The target is a TetR/AcrR family transcriptional regulator from Bacteroidota: MEDKEVKDKILAGSEALFMKYGIRSVSMDDIARHLSVSKKTLYQHFADKDELVTVMSQEHMKRDIKEYEQIERESENSIDELNKISVRLRCDMEEMNPSLLFDLQKFHPKAWALWQQHKSESIMSSIVRNLNQGISEGYFREDIHPEVLALSRLILIESAFDERIFPKDKFNLAQVQSQFFDHFVYGLCTDKGRKLYQKYKDHSDQPNKPIHKTTKHESIL

The starting binder is a nanobody: QVQLVESGGGVVQAGGSLRLSCAASGSTFKIYVMAWYRQAPGNVRRLVAAIGRFGKPINYEDSVRGRFTISRDNAENTVSLQMNSLKPEDTAIYYCNVAGGPRNRYLGDNSWGQGTQVTVSS

This is the structural model for those sequences.
Amino acid sequence: MEDKEVKDKILAGSEALFMKYGIRSVSMDDIARHLSVSKKTLYQHFADKDELVTVMSQEHMKRDIKEYEQIERESENSIDELNKISVRLRCDMEEMNPSLLFDLQKFHPKAWALWQQHKSESIMSSIVRNLNQGISEGYFREDIHPEVLALSRLILIESAFDERIFPKDKFNLAQVQSQFFDHFVYGLCTDKGRKLYQKYKDHSDQPNKPIHKTTKHESIL
Amino acid sequence: QVQLVESGGGVVQAGGSLRLSCAASGSTFKIYVMAWYRQAPGNVRRLVAAIGRFGKPINYEDSVRGRFTISRDNAENTVSLQMNSLKPEDTAIYYCNVAGGPRNRYLGDNSWGQGTQVTVSS
Repeated sequence: MEDKEVKDKILAGSEALFMKYGIRSVSMDDIARHLSVSKKTLYQHFADKDELVTVMSQEHMKRDIKEYEQIERESENSIDELNKISVRLRCDMEEMNPSLLFDLQKFHPKAWALWQQHKSESIMSSIVRNLNQGISEGYFREDIHPEVLALSRLILIESAFDERIFPKDKFNLAQVQSQFFDHFVYGLCTDKGRKLYQKYKDHSDQPNKPIHKTTKHESIL
Repeated sequence: QVQLVESGGGVVQAGGSLRLSCAASGSTFKIYVMAWYRQAPGNVRRLVAAIGRFGKPINYEDSVRGRFTISRDNAENTVSLQMNSLKPEDTAIYYCNVAGGPRNRYLGDNSWGQGTQVTVSS
């Protein structure tokens, strides 16, 4: 198997394990065993777990950028885009271990720094662009402050992972994130935008709608 | 910030055509949804058309739908407005800018440019 193919296998398999069980719960031994690769092979590609987590995070964020750009390309308007994002958010958060963000922040400062840069450069500009577009379409209110609302959105996304705020025995991560997303969207809207968003949501919640991404793990941004 | 210069205006007879062009400078043109606006005498500046970052038109004023076509060329940092079947009520100064920004005081710190005059005679 080519070195690139082995490296990609390790990255993909490690990401799946980390998303499901959290980063701290998964050792390099666990990864080697799960992927049926030797520890020698694993360490030939990654010096330690921190390097593996850092590279995996970088690749994950590159994929997220491309996938959110595709959603933008396929969307008919700013509300359609937000609804498609909300569907992806729900799918991603249903399978994600809530300890992920805390593990990055506390134990993987290089990956945490990449996340901070991704937020400030990619996610902020995407949210602000969507808001500008929706203002011009008449779906979002002209008196909103896009940078303030984008920053508040990011703060609430991260807060949903905090066990001290949202204990796992009382709150579900996907439910909290969905409530925050809807709160954000309805707070943006004109009467026209609110009605359109509700229309898209009613269509998306129909019983026959296929579950998107159950075989593919993607982080919420 | 994006620096924008409009051109292509002029005087035409009703039923005629014009193509407006907006030349942008700066490295950030590609990250913005761009729009054409117009201001008739005694009126506020109003959105005419907007175009997404990847070249998909996303908004046309009802009165221009089917007659005007917005397009962009990210390699040349330009936004264009093809105006066909022109009517006297299309007479205005036309401006390009970031979509939404000119109407929201927290977006688009760019000043309006001089614009380009379009005059449609009957």

The site is mostly helical, spanning target residues E69 to R73 and S125 to E137, with adjoining loops and the stretch from E142 to E147. From the binder's CDR2, R53 forms a salt bridge with target E72, and F54 rests against target E69, E72 and R73. CDR3 reaches across target N132 to the loop at E142. Numbering is sequential along each chain and follows no antibody scheme.

All structures and effects here come from computation, with no experiment behind them. Each mutant is built on and compared with the baseline, the best design so far. Mutations always refer to the binder.

G100Y is predicted to diminish binding sharply. This CDR3 glycine grazes target N132, I135 and S136, and the mutant cannot be placed reliably. A rigid ring may fit poorly so close to the helix.

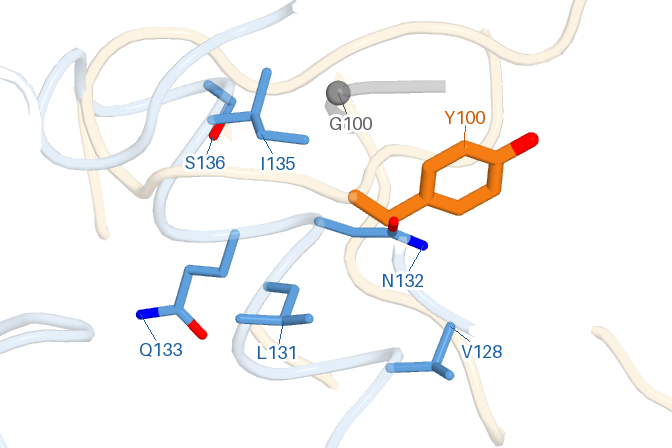
G100Y overlaid on the baseline pose near target N132, I135 and S136, with the old side chain gray, the new one orange and target residues blue. Dashes in these pictures mark polar contacts in a single prediction; the text follows the consensus of the predictions, so the two can differ.

T28S+A99L+G100R is predicted to leave binding about unchanged. Position 28 in CDR1 stays off the target. In CDR3, L99 presses against target N132 and S136, which alanine only brushed, while R100 just reaches N132. The pose moves and binder R103 loses its salt bridge to target E142, so gains and losses may cancel.

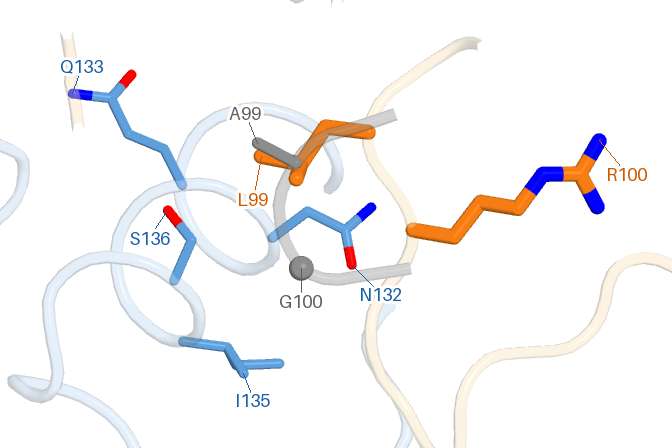
A99L and G100R beside target N132, Q133, I135 and S136.

A99Y+L107S is expected to be a much weaker binder. It puts a large ring close to the target helix and removes a CDR3 leucine that lay against target N132 and P146. No dependable pose emerges, and either mutation could be responsible.

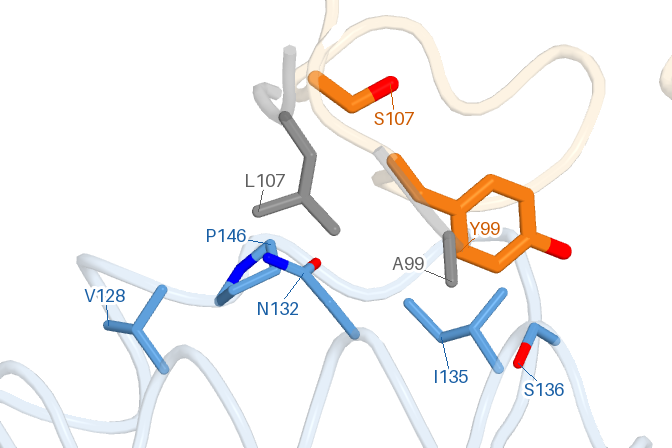
A99Y and L107S with target N132, S136 and P146.

I31D is predicted to bind more tightly and becomes the baseline. Both isoleucine and aspartate at this CDR1 position only skim target R129. A negative charge may suit that arginine, but no salt bridge appears, and binder K56 loses its hydrogen bond to the target S75 backbone. The contacts do not explain the gain.

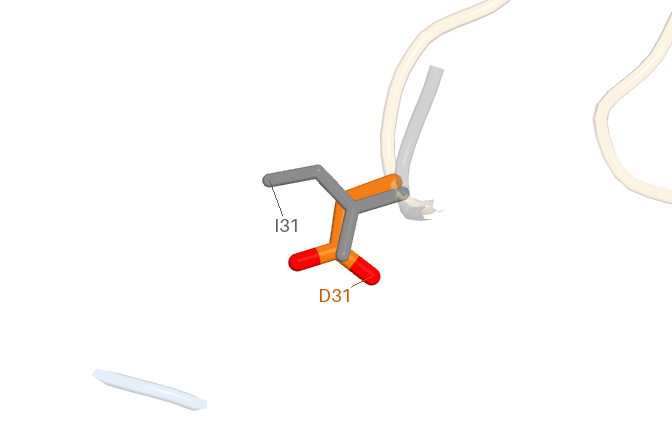
I31D, with no target residue close enough to draw.

V33S+N104S is predicted to bind far more weakly. V33 in CDR1 lay against target R129 and Q133, while N104 in CDR3 hydrogen-bonded to the backbone of target E142 and I144. With both shortened, the binder's placement is uncertain.

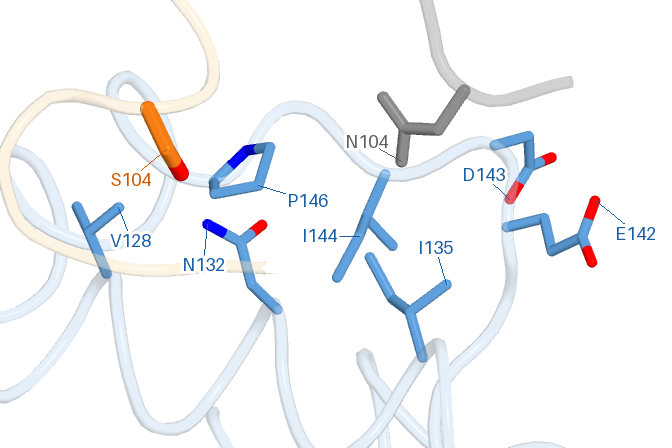
N104S overlaid on the baseline pose near target E142, D143 and I144.

N104S alone is also predicted to diminish binding greatly, again without a trustworthy pose. This mutation is thus enough for a large loss on this baseline, perhaps because serine is too short to reach the backbone that the asparagine amide held.

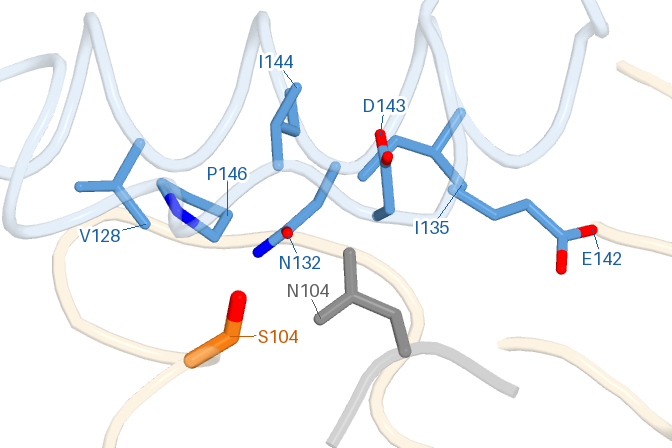
N104S on the baseline pose, with target I135, E142 and I144.

K30S is expected to make a far weaker binder. Neither residue at this CDR1 position keeps contact with the target, yet the pose changes. The lysine might shape its loop or complement the acidic site from a distance, but the contacts offer no explanation.

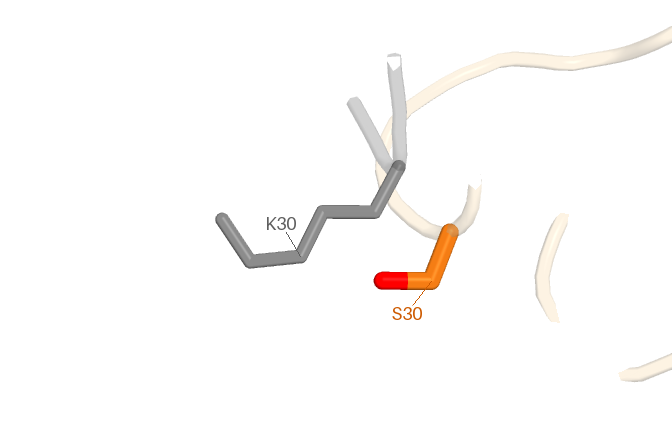
K30S, with no target residue within drawing range.

For R53H+G100I, the prediction is much weaker binding. R53 paired with target E72 and lay along target R129, and the shorter, mostly neutral histidine is a poor substitute in a salt bridge. Branched isoleucine replaces a glycine whose backbone bonded to target S136. Without a reliable pose, the two effects cannot be separated.

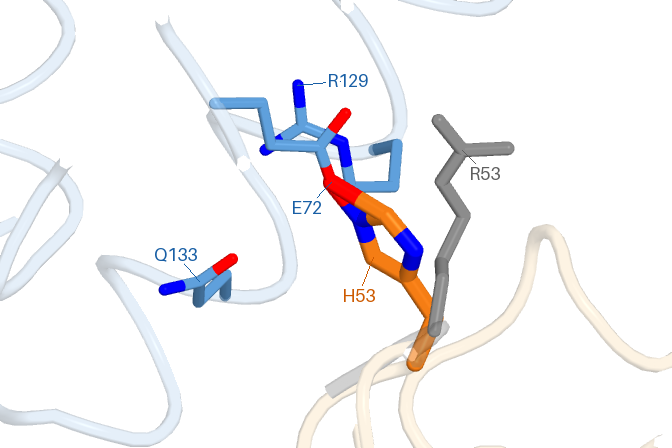
R53H among target E72, R129 and Q133.

F54H+N59S is predicted to diminish binding severely and yields no convincing pose. In CDR2, F54 covered target E69, E72 and R73, and N59 bonded to the target S136 backbone. A more polar ring may sit less well on the hydrocarbon parts of those side chains, or serine may fall short of the backbone.

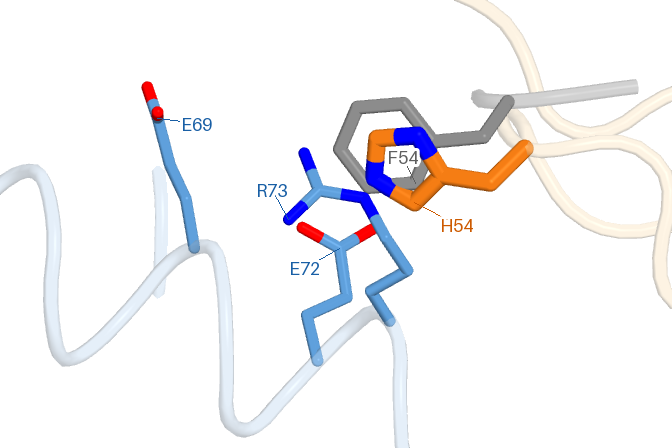
F54H beside target E69, E72 and R73.

R103M is predicted to bind more weakly. The CDR3 arginine formed a salt bridge with target E142, whereas neutral methionine finds no lasting partner. The binder shifts and makes new hydrogen bonds to target E74, N132 and S136, but loses the one from binder N59. A positive charge probably suits this acidic loop.

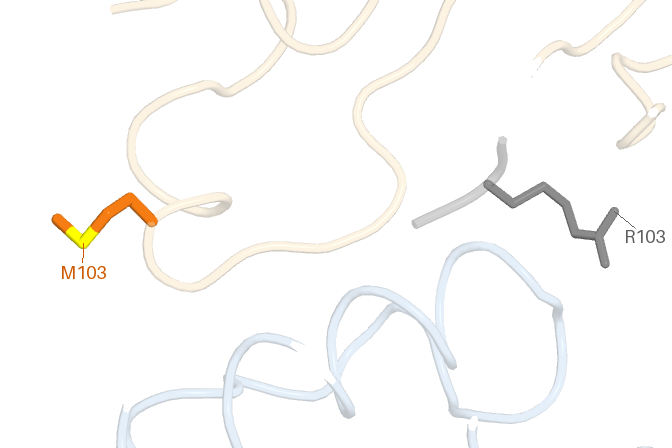
R103M with the baseline laid onto the new pose and no target residue near enough to draw.

I58Y+G101D+N104Y is expected to be a much weaker binder. It enlarges the CDR2 residue resting on target Q133, brings an acid near target E142 and removes the backbone bonds of binder N104. Crowding, repulsion and lost hydrogen bonds are all plausible causes, but no firm pose distinguishes them.

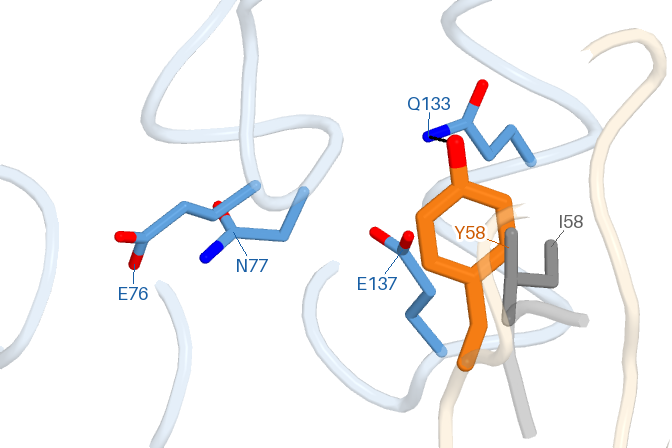
I58Y near target E76, Q133 and E137.

D31N+R103F+Y106K is predicted to diminish binding. N31 drifts from target R129, F103 exchanges the salt bridge to target E142 for glancing contact with V128 and N132, and K106 gives up the tyrosine's contact with target H145. The pose shifts. This fits a preference for arginine at 103 without isolating it.

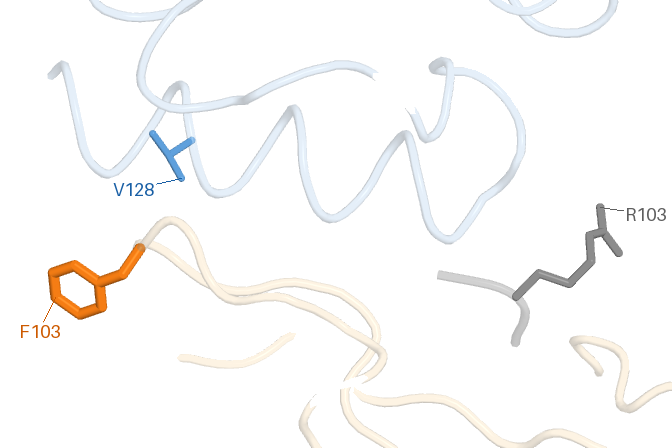
R103F near target V128, with the baseline laid onto the new pose.

G100R+N104S is predicted to boost binding and becomes the baseline. R100 loses the glycine's backbone bond to target S136 but lies against target N132. S104 leaves the target loop backbone, hydrogen-bonds to target N132 and E147, and sits against P146. The backbones of binder G101 and Y106 also bond to target N132 and E147, respectively. Since N104S alone was unfavorable, R100 seems to allow a CDR3 arrangement in which a small hydroxyl side chain is useful.

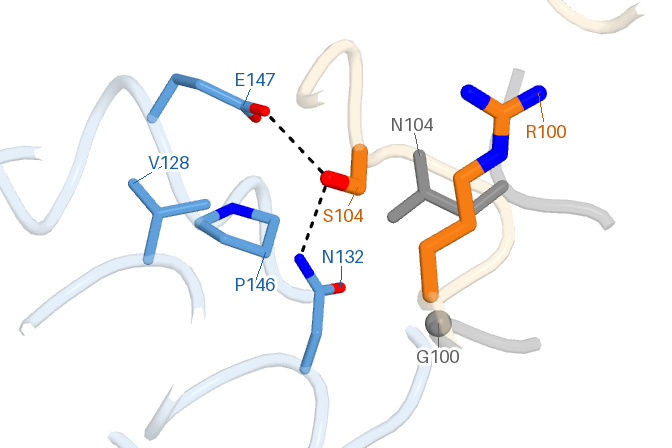
G100R and N104S near target N132, P146 and E147, with the previous baseline laid onto the new pose.

V33S+A99L+L107G is expected to be a stronger binder and takes over as the baseline. S33 gives up most of the valine's contact with target R129 and Q133, while L99 settles against target Q133 and S136. Position 107 is off the target both before and after, and binder Y106 now leans on target R129. The contacts may simply be better distributed along the helix, and no single mutation can be credited.

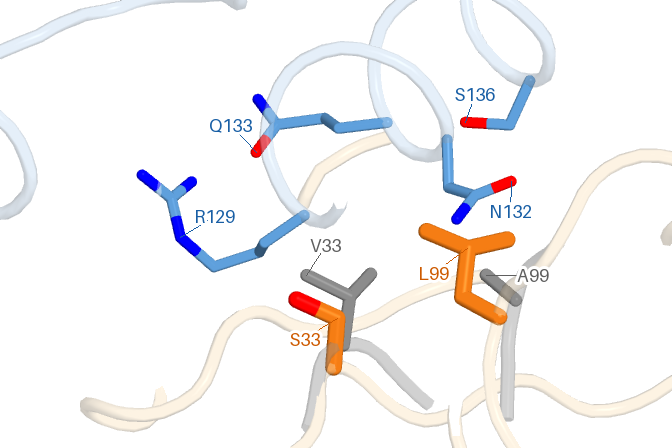
A99L and V33S with target R129, N132, Q133 and S136.

F54E+R100N+S104H is predicted to bind far more weakly, with no credible pose. Glutamate replaces the ring lying beside target E69 and E72, inviting repulsion. The mutant also loses the arginine near target N132 and the serine bonded to target N132 and E147, so the cause is ambiguous.

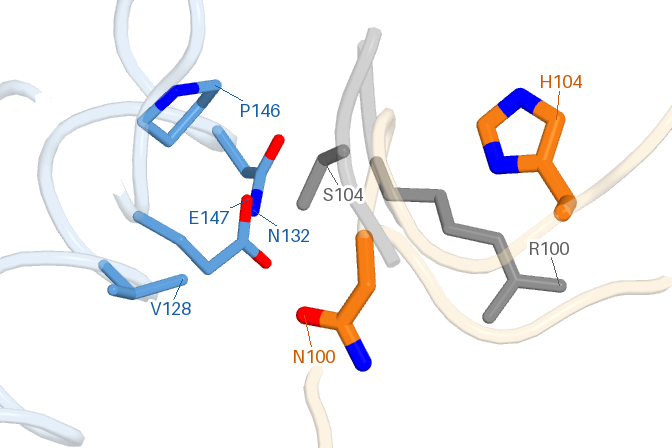
S104H and R100N overlaid on the baseline pose near target N132, P146 and E147.

With I58V+R100S+S104Y, binding is predicted to diminish steeply. Valine offers less surface to target Q133 and E137, serine removes the long side chain near target N132, and tyrosine may be too large beside target P146. These remain guesses because the placement is unresolved.

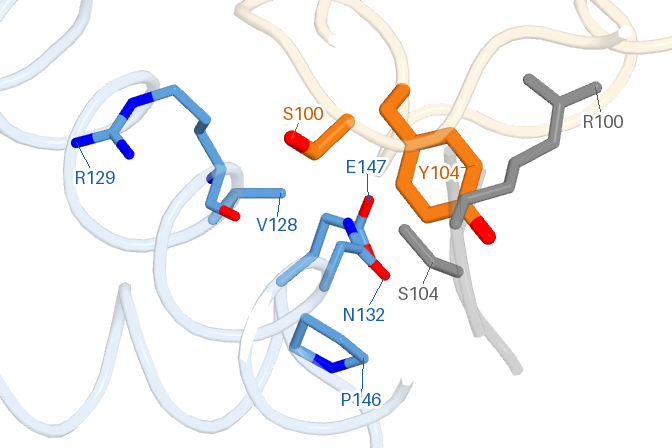
S104Y and R100S overlaid on the baseline pose near target V128, N132 and E147.

K30S+L99A+S104N is expected to be a far weaker binder. Position 30 remains off the target, and A99 only brushes the helix that leucine pressed against. N104 returns to the backbone of target E142 and I144, giving up the serine's bonds to N132 and E147. The pose moves, and binder G101 loses its bond to target N132. K30S was costly alone, so the two reversions need not be to blame.

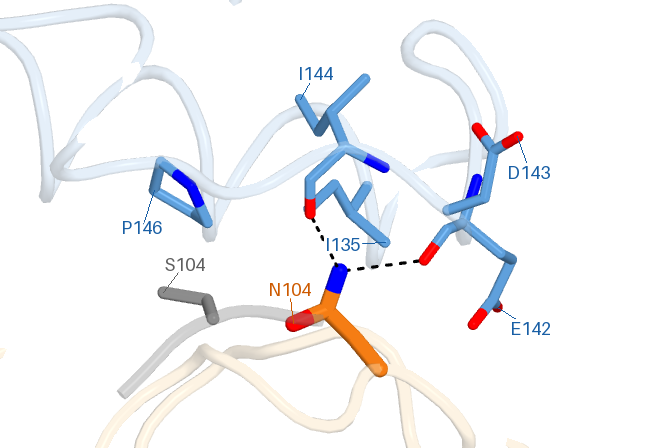
S104N near target E142, I144 and P146, with the baseline laid onto the new pose.

The best design overall carries I31D+V33S+A99L+G100R+N104S+L107G. It has a confidently modelled interface and is predicted to bind far more tightly than the starting nanobody.

Its sequence is: QVQLVESGGGVVQAGGSLRLSCAASGSTFKDYSMAWYRQAPGNVRRLVAAIGRFGKPINYEDSVRGRFTISRDNAENTVSLQMNSLKPEDTAIYYCNVLRGPRSRYGGDNSWGQGTQVTVSS

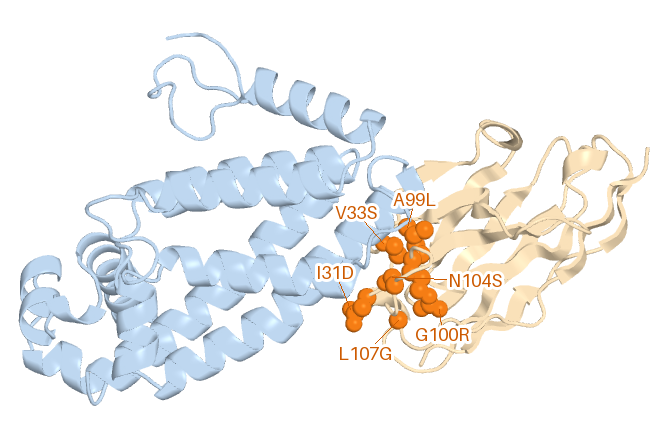
The final complex, with the target pale blue, the binder pale orange and the side chains that differ from the start as orange spheres.

The predictions favor a binder that holds this site with both CDR2 and CDR3. In CDR2, they support a positive R53 for target E72, an aromatic F54 over target E69 to R73, an aliphatic I58 on target Q133 and E137, and an N59 amide for the target S136 backbone, although these were only changed in combinations.

In CDR3, they favor leucine at 99 against target Q133 and S136, and arginine at 100 together with a small serine at 104 that bonds to target N132 and E147. Arginine is preferred at 103, along target D143 to H145, and Y106 covers target V128 and R129 while its backbone bonds to E147. In CDR1, K30 and D31 are favored despite little direct contact.

The predictions argue against tyrosine at 100, serine at 104 without R100, and removing the positive charge at 30 or 103. More tentatively, they disfavor rings at 99 or 104 and new acids facing the target's glutamates.